Substitutions in a nanobody against a putative Flavobacteriales endonuclease

The target, a putative endonuclease or possibly one domain of it: MKNYYVYIIKCSDKSYYVGITNNIERRIFEHQEGIDPYSYTFKRRPIELMFKKEFINVDQAIQFEKQLKGWSRKKKEAIINNQWDKLSELSKNNQDSSTGSE

The starting nanobody: QVQLVESGGGLVQAGGSLRLSCAASGRTSSIYNMGWFRQAPGKERDIVAAIKWSDGNTYYADSVKGRFTISRDNAKNTVYLQMNSLKPEDTAVYYCNALEKSPRYDDTYSSWGQGTQVTVSS

Co-folded model of the target and the binder:
Amino acid sequence: MKNYYVYIIKCSDKSYYVGITNNIERRIFEHQEGIDPYSYTFKRRPIELMFKKEFINVDQAIQFEKQLKGWSRKKKEAIINNQWDKLSELSKNNQDSSTGSE
Amino acid sequence: QVQLVESGGGLVQAGGSLRLSCAASGRTSSIYNMGWFRQAPGKERDIVAAIKWSDGNTYYADSVKGRFTISRDNAKNTVYLQMNSLKPEDTAVYYCNALEKSPRYDDTYSSWGQGTQVTVSS
């Protein structure tokens, strides 16, 4: 049975890329190998996996990916460091429009 | 899935030309790009050229720019690699690749051909 992963990778220029895949090992390998010259990550290799979250339901994974793409760099770094409790505070102080109610 | 059939490899003298073909069949409607990769003995597989399906935009590795041309025949779902001014360092197994995109989220799926040998003699 396939699961879905929402993930963050760190690129060589220190930027973050957010994606979804049903096979995290394959997708990370594809980013590293540079099989898609049109991708954001191609010119920014090597890359490093920083975060992954597993979902059974693809619609939930898609919703989370959209939210995560809209988060500030500080919010992305908070979940990378397993500091989920800081998300509420970061939203109040920075008025992050990509974060829903809370 | 997508199946890829390559042809056109062989032995050629330096300075010569070869044309590789790769025909795609199966579920081709989701193809995002197609391209050619090569693997020389003792080296990792590297991209040679690619063509984006939506607009025909091409990519070339620096080592082949000006000598190789990638093209497509939309009606046949076929990609060609015209290789001119061949050098001994172009000797490798050449692989066709097709990338498909998921319709619902940003994931990709690769299909690979079996490879075709290109040998360039001095």

Residues were numbered sequentially along each chain, not by an antibody scheme. At one end of the site, a target loop carrying Ile35, Asp36, Pro37, Tyr38 and Phe42 met the nanobody's CDR1, CDR2 and framework. CDR3 reached across the target's strand residues Tyr4, Ile20 and Thr21 and onto helices bearing Arg26, Arg27, Glu30, Asp59 and Ile62.

All structures and binding effects here were computed from a model of the interface, and none was measured. Each trial was built on and compared with the incumbent, the best design up to that point.

Trial 1. With Asn97Ile, Leu99Ile and Tyr105Thr, all in CDR3, computed binding went up. Asn97 had only grazed the target's Ile35, whereas Ile97 packed against it, as did Ile99, which gave up leucine's contact with target Asp36. Thr105 kept the target's Ile20 and Ile62 but no longer reached Tyr4 or Val58. Nearby, the binder's Asp106 gained a salt bridge to target Lys69 while approaching the like-charged Glu65. Better hydrophobic cover for Ile35 may have helped, though no substitution was isolated. This design became the incumbent.

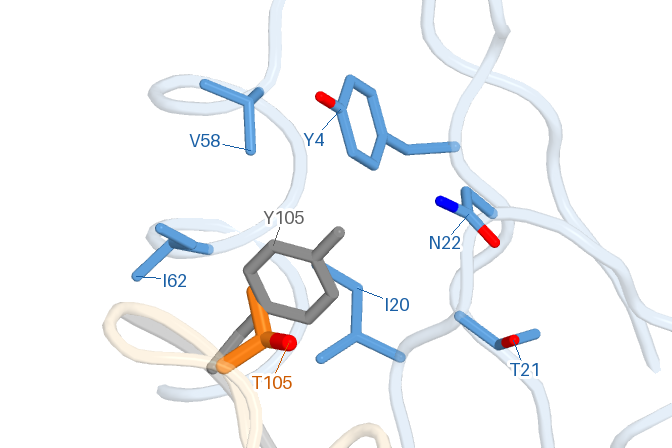
Tyr105Thr beside target Tyr4, Ile20, Val58 and Ile62, with the old side chain gray, the new one orange and target residues blue. The close-ups each come from a single predicted structure, whose polar contacts are dashed; the text goes by what most predictions agree on, which may be fewer bonds.

Trial 2. Asn33Tyr in CDR1 and Asp106Ile in CDR3 gave much lower predicted affinity. Tyr33 traded a hydrogen bond to the target's Asp36 for one to the Ile35 backbone and lay across Asp36, Pro37 and Tyr38. Ile106 exchanged the Lys69 salt bridge for packing around target Tyr4, Ile20 and Ile62. Meanwhile, the binder's Ala50, Arg104 and Thr105 lost contacts with target Pro37, Asp59 and Ile20, respectively, so the new bulk may have displaced its neighbors. The incumbent stayed.

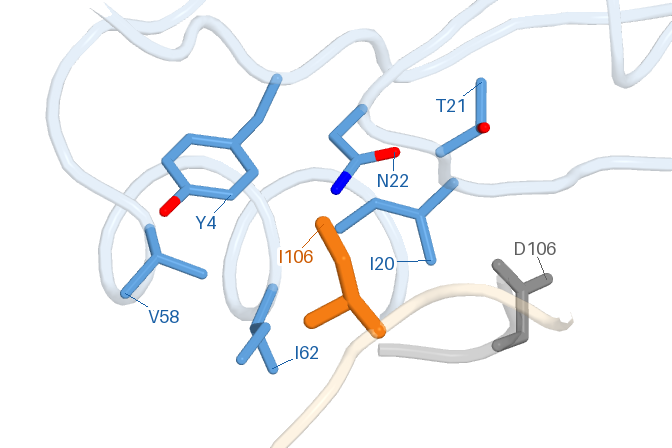
Asp106Ile near target Tyr4, Ile20, Val58 and Ile62, with the old binder laid onto the new pose.

Trial 3. The design with Tyr32His in CDR1 and Ile99Leu and Ser110Asn in CDR3 was expected to be a weaker binder. Position 32 was peripheral with either side chain. Leu99 regained the target's Asp36, and Asn110 hydrogen-bonded to Glu30 and packed on Ile35, both of which serine had only brushed. However, the binder's Asp106 and Asp107 lost salt bridges to target Lys69 and Arg27, which perhaps outweighed those gains. Nothing was carried forward.

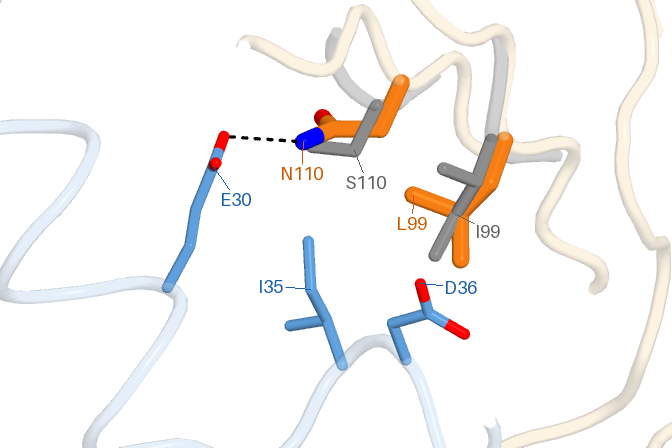
Ile99Leu and Ser110Asn with target Glu30, Ile35 and Asp36.

Trial 4. Computed binding fell sharply with Asn33Tyr and the CDR2 substitution Thr58Ile. Position 58 hardly met the target's Tyr38 before or after. Tyr33 again spread over the target loop from Ile35 to Tyr38, and the binder's Ala50 again lost target Pro37. Binder Thr105 also lost target Ile62, and Asp106 lost Lys69. A second large drop with a different partner suggested that tyrosine crowded position 33. The incumbent stood.

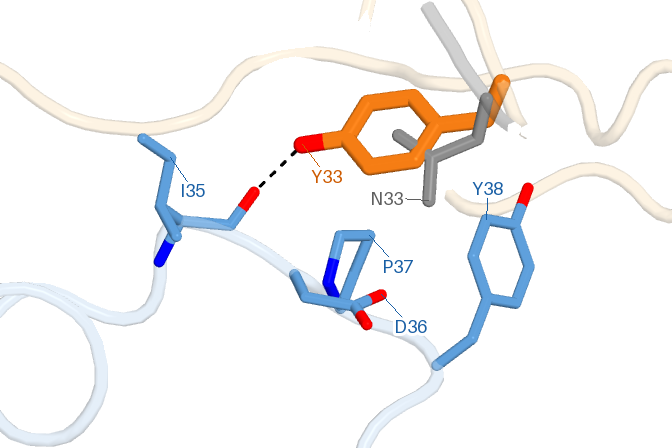
Asn33Tyr against target Ile35, Asp36, Pro37 and Tyr38.

Trial 5. Asn33Val in CDR1 and Thr108Val in CDR3 raised predicted affinity. Val33 still packed on the target's Tyr38 but could not hydrogen-bond to Asp36. Val108 likewise dropped a hydrogen bond to target Arg27 while keeping its backbone bond to Arg26. The binder's Phe37 gained packing on target Glu33, and Tyr59 a backbone hydrogen bond with Tyr38, although Ala50 stopped packing on Tyr38. Hydrogen bonds that merely replace bonds to water can be worth little, which may explain why these were dispensable. Both valines entered the new incumbent.

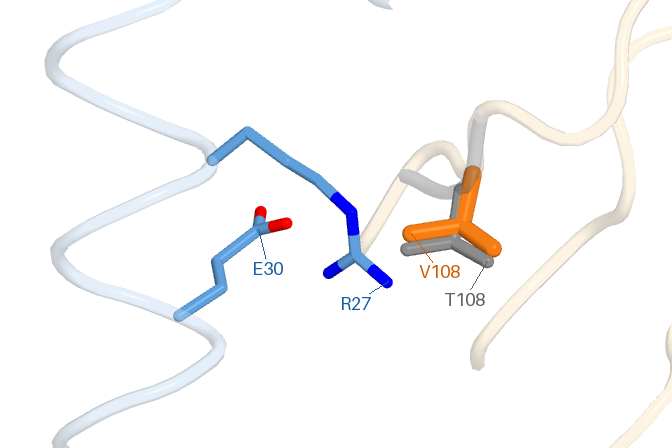
Thr108Val beside target Arg27 and Glu30.

Trial 6. The CDR3 pair Arg104Gln and Tyr109Phe was expected to be a much weaker binder. Arg104 had formed a salt bridge with the target's Asp59, while neutral Gln104 only skimmed Val58 and Ile62. Neither ring at 109 held a steady target contact, but the binder's Val108 lost its backbone bond to target Arg26. The missing charge pair was a plausible cause, and the incumbent was retained.

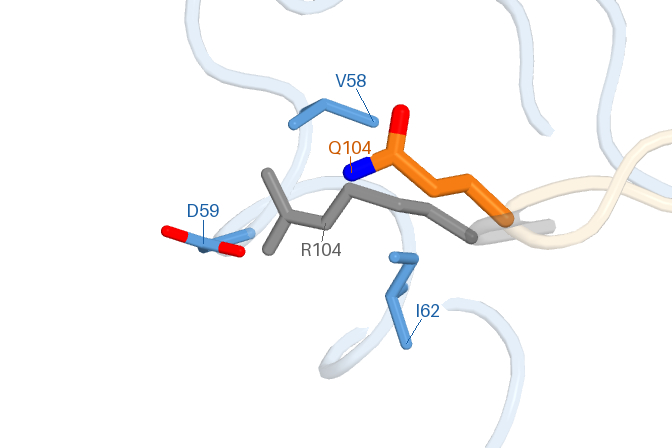
Arg104Gln near target Val58, Asp59 and Ile62.

Trial 7. Predicted affinity was lower with Asn57Ser in CDR2 and Tyr109Phe in CDR3. The shorter Ser57 kept a backbone hydrogen bond with the target's Tyr38 but no longer packed on it. Phe109 again had no steady partner. The binder's Ser110 lost its hydrogen bond to target Glu30, and Asp107 came close to that same acid, an unfavorable pairing. Tyr109Phe could have contributed both here and in trial 6, perhaps through loop shape. Neither substitution was kept.

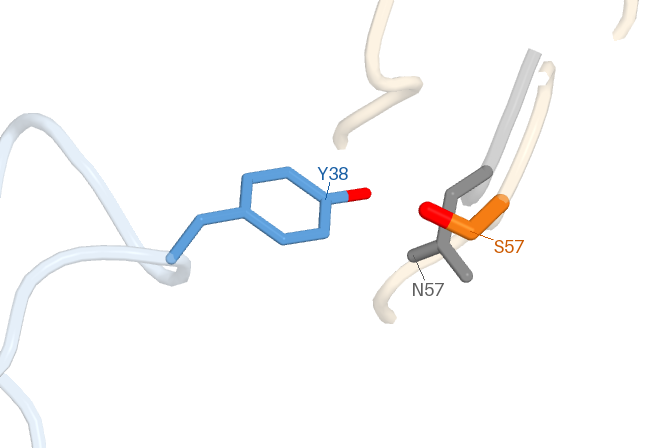
Asn57Ser next to target Tyr38.

Trial 8. Ile31Leu in CDR1 with Asp106Thr in CDR3 was expected to be a stronger binder. Position 31 made no steady target contact in either form. Asp106 had bonded to the target's Ile20 backbone and paired with Lys69, but at the price of lying near Glu65. Thr106 gave up those interactions and hydrogen-bonded to Glu65 instead. Relief of charge repulsion was a reasonable explanation, although an indirect effect of Leu31 remained possible. This design took over as incumbent.

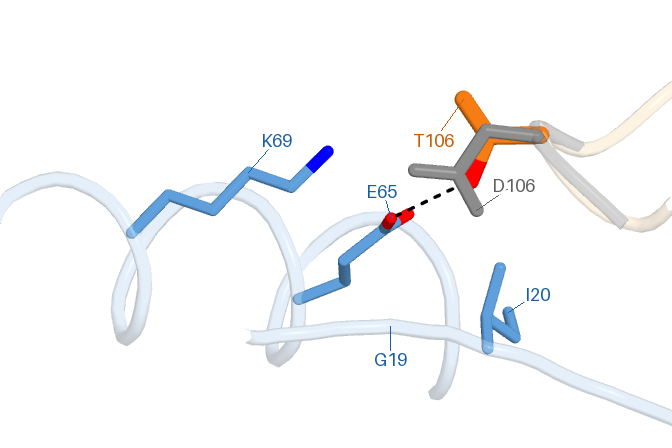
Asp106Thr among target Gly19, Ile20, Glu65 and Lys69.

Trial 9. Lys52Glu in CDR2 and Thr105Gly in CDR3 sent computed binding far down. Glu52 still packed on the target's Tyr38 and added a backbone hydrogen bond there. Gly105, with no side chain, lost target Ile62 and scarcely reached Ile20, while the binder's Arg104 and Thr106 picked up packing on that patch. Farther away, binder Phe37, Ile47 and Asn57 stopped packing on target Glu33, Phe42 and Tyr38, respectively. Either the charge reversal or a looser CDR3 could have unsettled the fit. The incumbent remained.

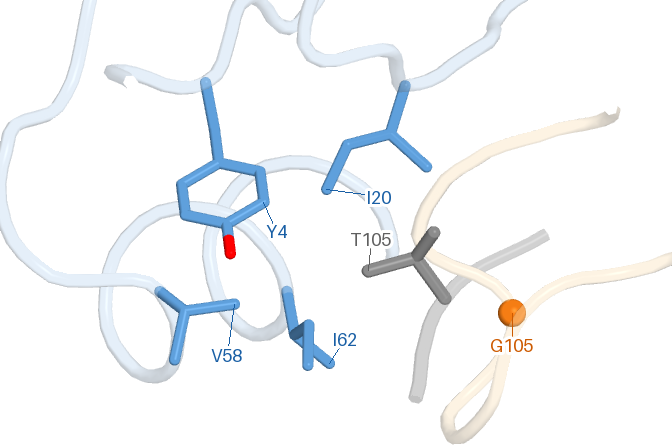
Thr105Gly facing target Tyr4, Ile20, Val58 and Ile62.

Trial 10. Two CDR3 substitutions, Ile97Thr and Asp107Asn, left predicted affinity much lower. The smaller, more polar Thr97 lost the packing on target Ile35. Asn107 still hydrogen-bonded to the target's Thr21 and Asn22 but lacked the charge for aspartate's salt bridge with Arg26. A hydrophobic contact and an ion pair thus vanished together, and their shares could not be separated. Both substitutions were discarded.

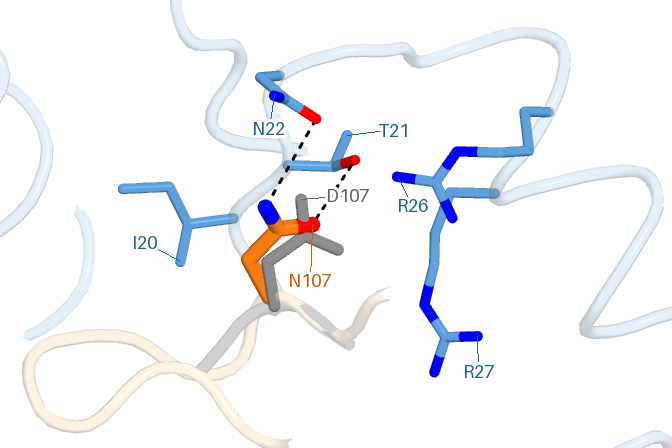
Asp107Asn with target Ile20, Thr21, Asn22, Arg26 and Arg27.

Trial 11. Computed binding dropped steeply with Tyr32Asn in CDR1 and Thr105Met in CDR3. In this incumbent, Tyr32 packed on and hydrogen-bonded to the target's Asp36, which Asn32 hardly reached. Met105 extended threonine's packing on target Ile20 and Ile62 to Tyr4 and Val58, much as the original tyrosine had. That wider coverage evidently could not offset the loss at 32, or was itself unhelpful. The incumbent was unchanged.

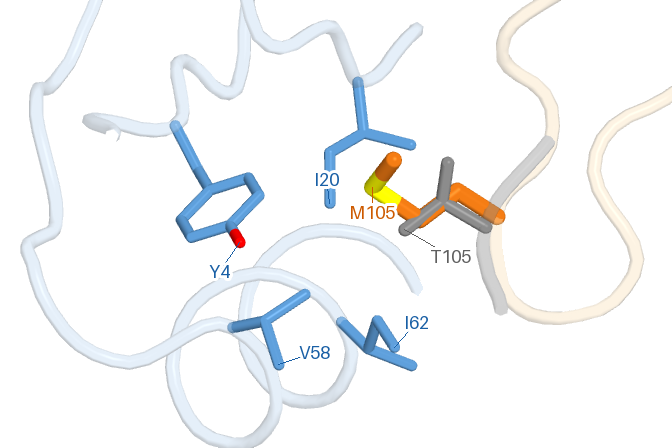
Thr105Met against target Tyr4, Ile20, Val58 and Ile62.

Trial 12. Asp107Tyr and Ser110Arg in CDR3 produced a design expected to be a far weaker binder. Tyr107 packed along the target's Tyr4, Ile20, Thr21 and Asn22 but forfeited the Arg26 salt bridge and the Thr21 hydrogen bond. Arg110 replaced serine's hydrogen bond to target Glu30 with a salt bridge, yet brought positive charge close to Arg26 and Arg27. Removing an acid and adding a base probably suited these arginines poorly. The incumbent held.

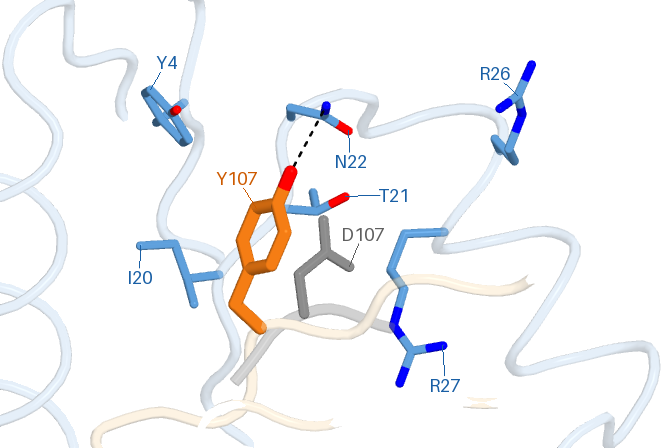
Asp107Tyr near target Tyr4, Ile20, Thr21, Asn22 and Arg26.

Trial 13. With Lys52Phe in CDR2 and Thr105Val in CDR3, predicted affinity was far lower. Lys52 had packed on the target's Tyr38, and Thr105 on Ile20 and Ile62. The new complex could not be modelled reliably, so contacts offered no explanation. Valine is close to threonine in shape, which cast some suspicion on the bulky Phe52, but neither was tested alone. Neither was adopted.

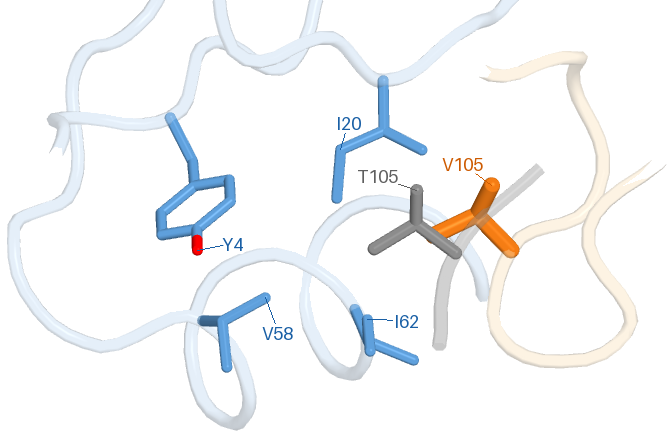
Thr105Val with target Tyr4, Ile20, Val58 and Ile62.

Trial 14. Computed binding went down with Thr106Ile and Tyr109Asp in CDR3. Lacking a hydroxyl, Ile106 lost the hydrogen bond to the target's Glu65 and only grazed that residue and Ile20. Tyr109 had brushed target Asn22, and Asp109 found no steady partner. The lost hydrogen bond was the clearest change, though position 109 may have acted indirectly. The incumbent stayed in place.

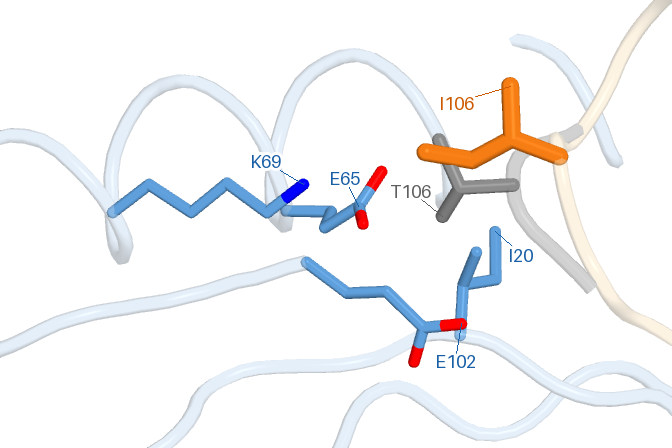
Thr106Ile near target Ile20, Glu65 and Lys69.

Trial 15. Tyr59Arg in CDR2, with Asp107Trp and Ser110Ala in CDR3, lowered predicted affinity. Arg59 stayed against the target's Pro37 and Tyr38 but lost Phe42. Trp107 packed on target Tyr4, Ile20, Thr21 and Asn22 without any of aspartate's polar bonds, and Ala110 could not hydrogen-bond to Glu30. The binder's Arg104 also lost its salt bridge to target Asp59. Aromatic packing again appeared not to make up for lost polar partners, and the incumbent was kept.

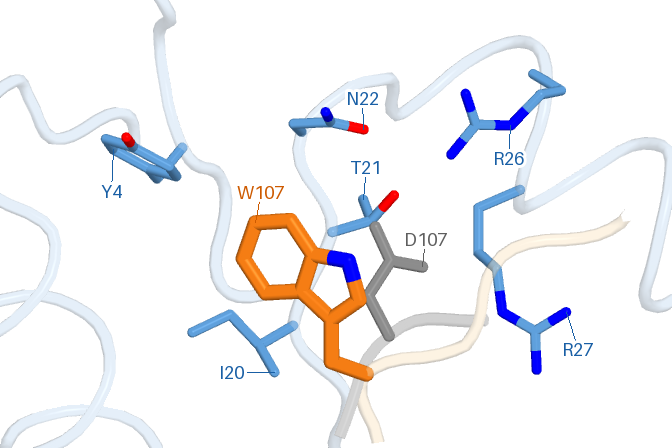
Asp107Trp beside target Tyr4, Ile20, Thr21, Asn22 and Arg26.

Trial 16. The combination of Val33Gln in CDR1 with Ile99Leu and Thr106Asp in CDR3 was expected to be a weaker binder. Gln33 restored a hydrogen bond to the target's Asp36, but the binder's Tyr32 stopped packing there and Ala50 lost its backbone bond with target Tyr38. Leu99 touched the same residues as isoleucine. Asp106 recovered both the salt bridge to target Lys69 and the closeness to Glu65, consistent with the repulsion inferred in trial 8. The incumbent was not replaced.

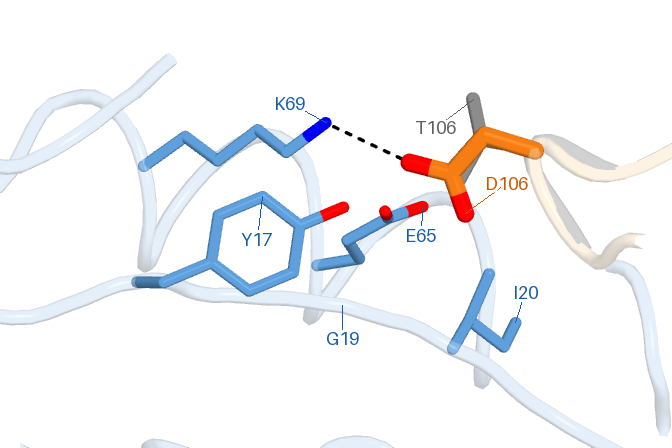
Thr106Asp among target Tyr17, Ile20, Glu65 and Lys69.

The best design overall came from trial 8: QVQLVESGGGLVQAGGSLRLSCAASGRTSSLYVMGWFRQAPGKERDIVAAIKWSDGNTYYADSVKGRFTISRDNAKNTVYLQMNSLKPEDTAVYYCIAIEKSPRTTDVYSSWGQGTQVTVSS

It carried Ile31Leu, Asn33Val, Asn97Ile, Leu99Ile, Tyr105Thr, Asp106Thr and Thr108Val. Its interface was modelled with confidence, and it was expected to be a much stronger binder than the starting nanobody.

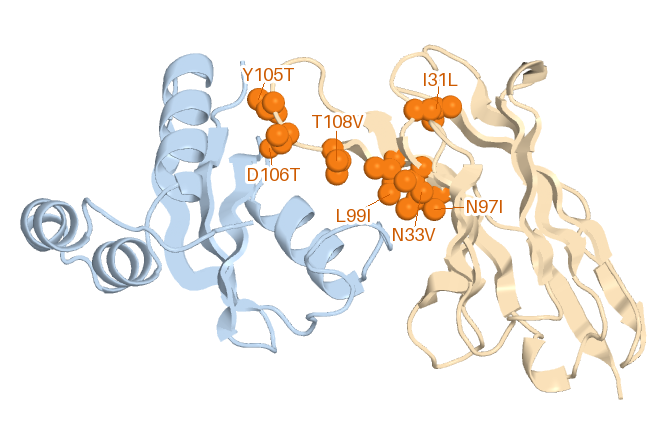
The whole final complex, with the target pale blue, the binder pale orange and side chains that differ from the start as orange spheres.

Because substitutions always came in groups, preferences at single positions remained inferences. On the target's loop, the predictions favored close, largely hydrophobic packing: binder Ile97 and Ile99 on target Ile35, a compact Val33 with Lys52 and Asn57 around Tyr38, and Ile47 and Tyr59 over Pro37 and Phe42. Binder Tyr32 supplied a hydrogen bond to target Asp36, and framework Arg45 paired with target Glu33.

Along CDR3, the predictions favored matched charges and small side chains. Binder Arg104 paired with target Asp59, and Asp107 with Arg26 while hydrogen-bonding to Thr21 and Asn22. Binder Thr105 sat on target Ile20 and Ile62, Val108 lay against Arg27, and the neutral hydroxyls of Thr106 and Ser110 served Glu65 and Glu30. The predictions argued against tyrosine at binder position 33, an acid or isoleucine at 106, a base at 110, loss of the charges at 104 and 107, and replacement of Lys52, Thr105 or Tyr109. Larger side chains that simply touched more of the target repeatedly came with lower predicted affinity.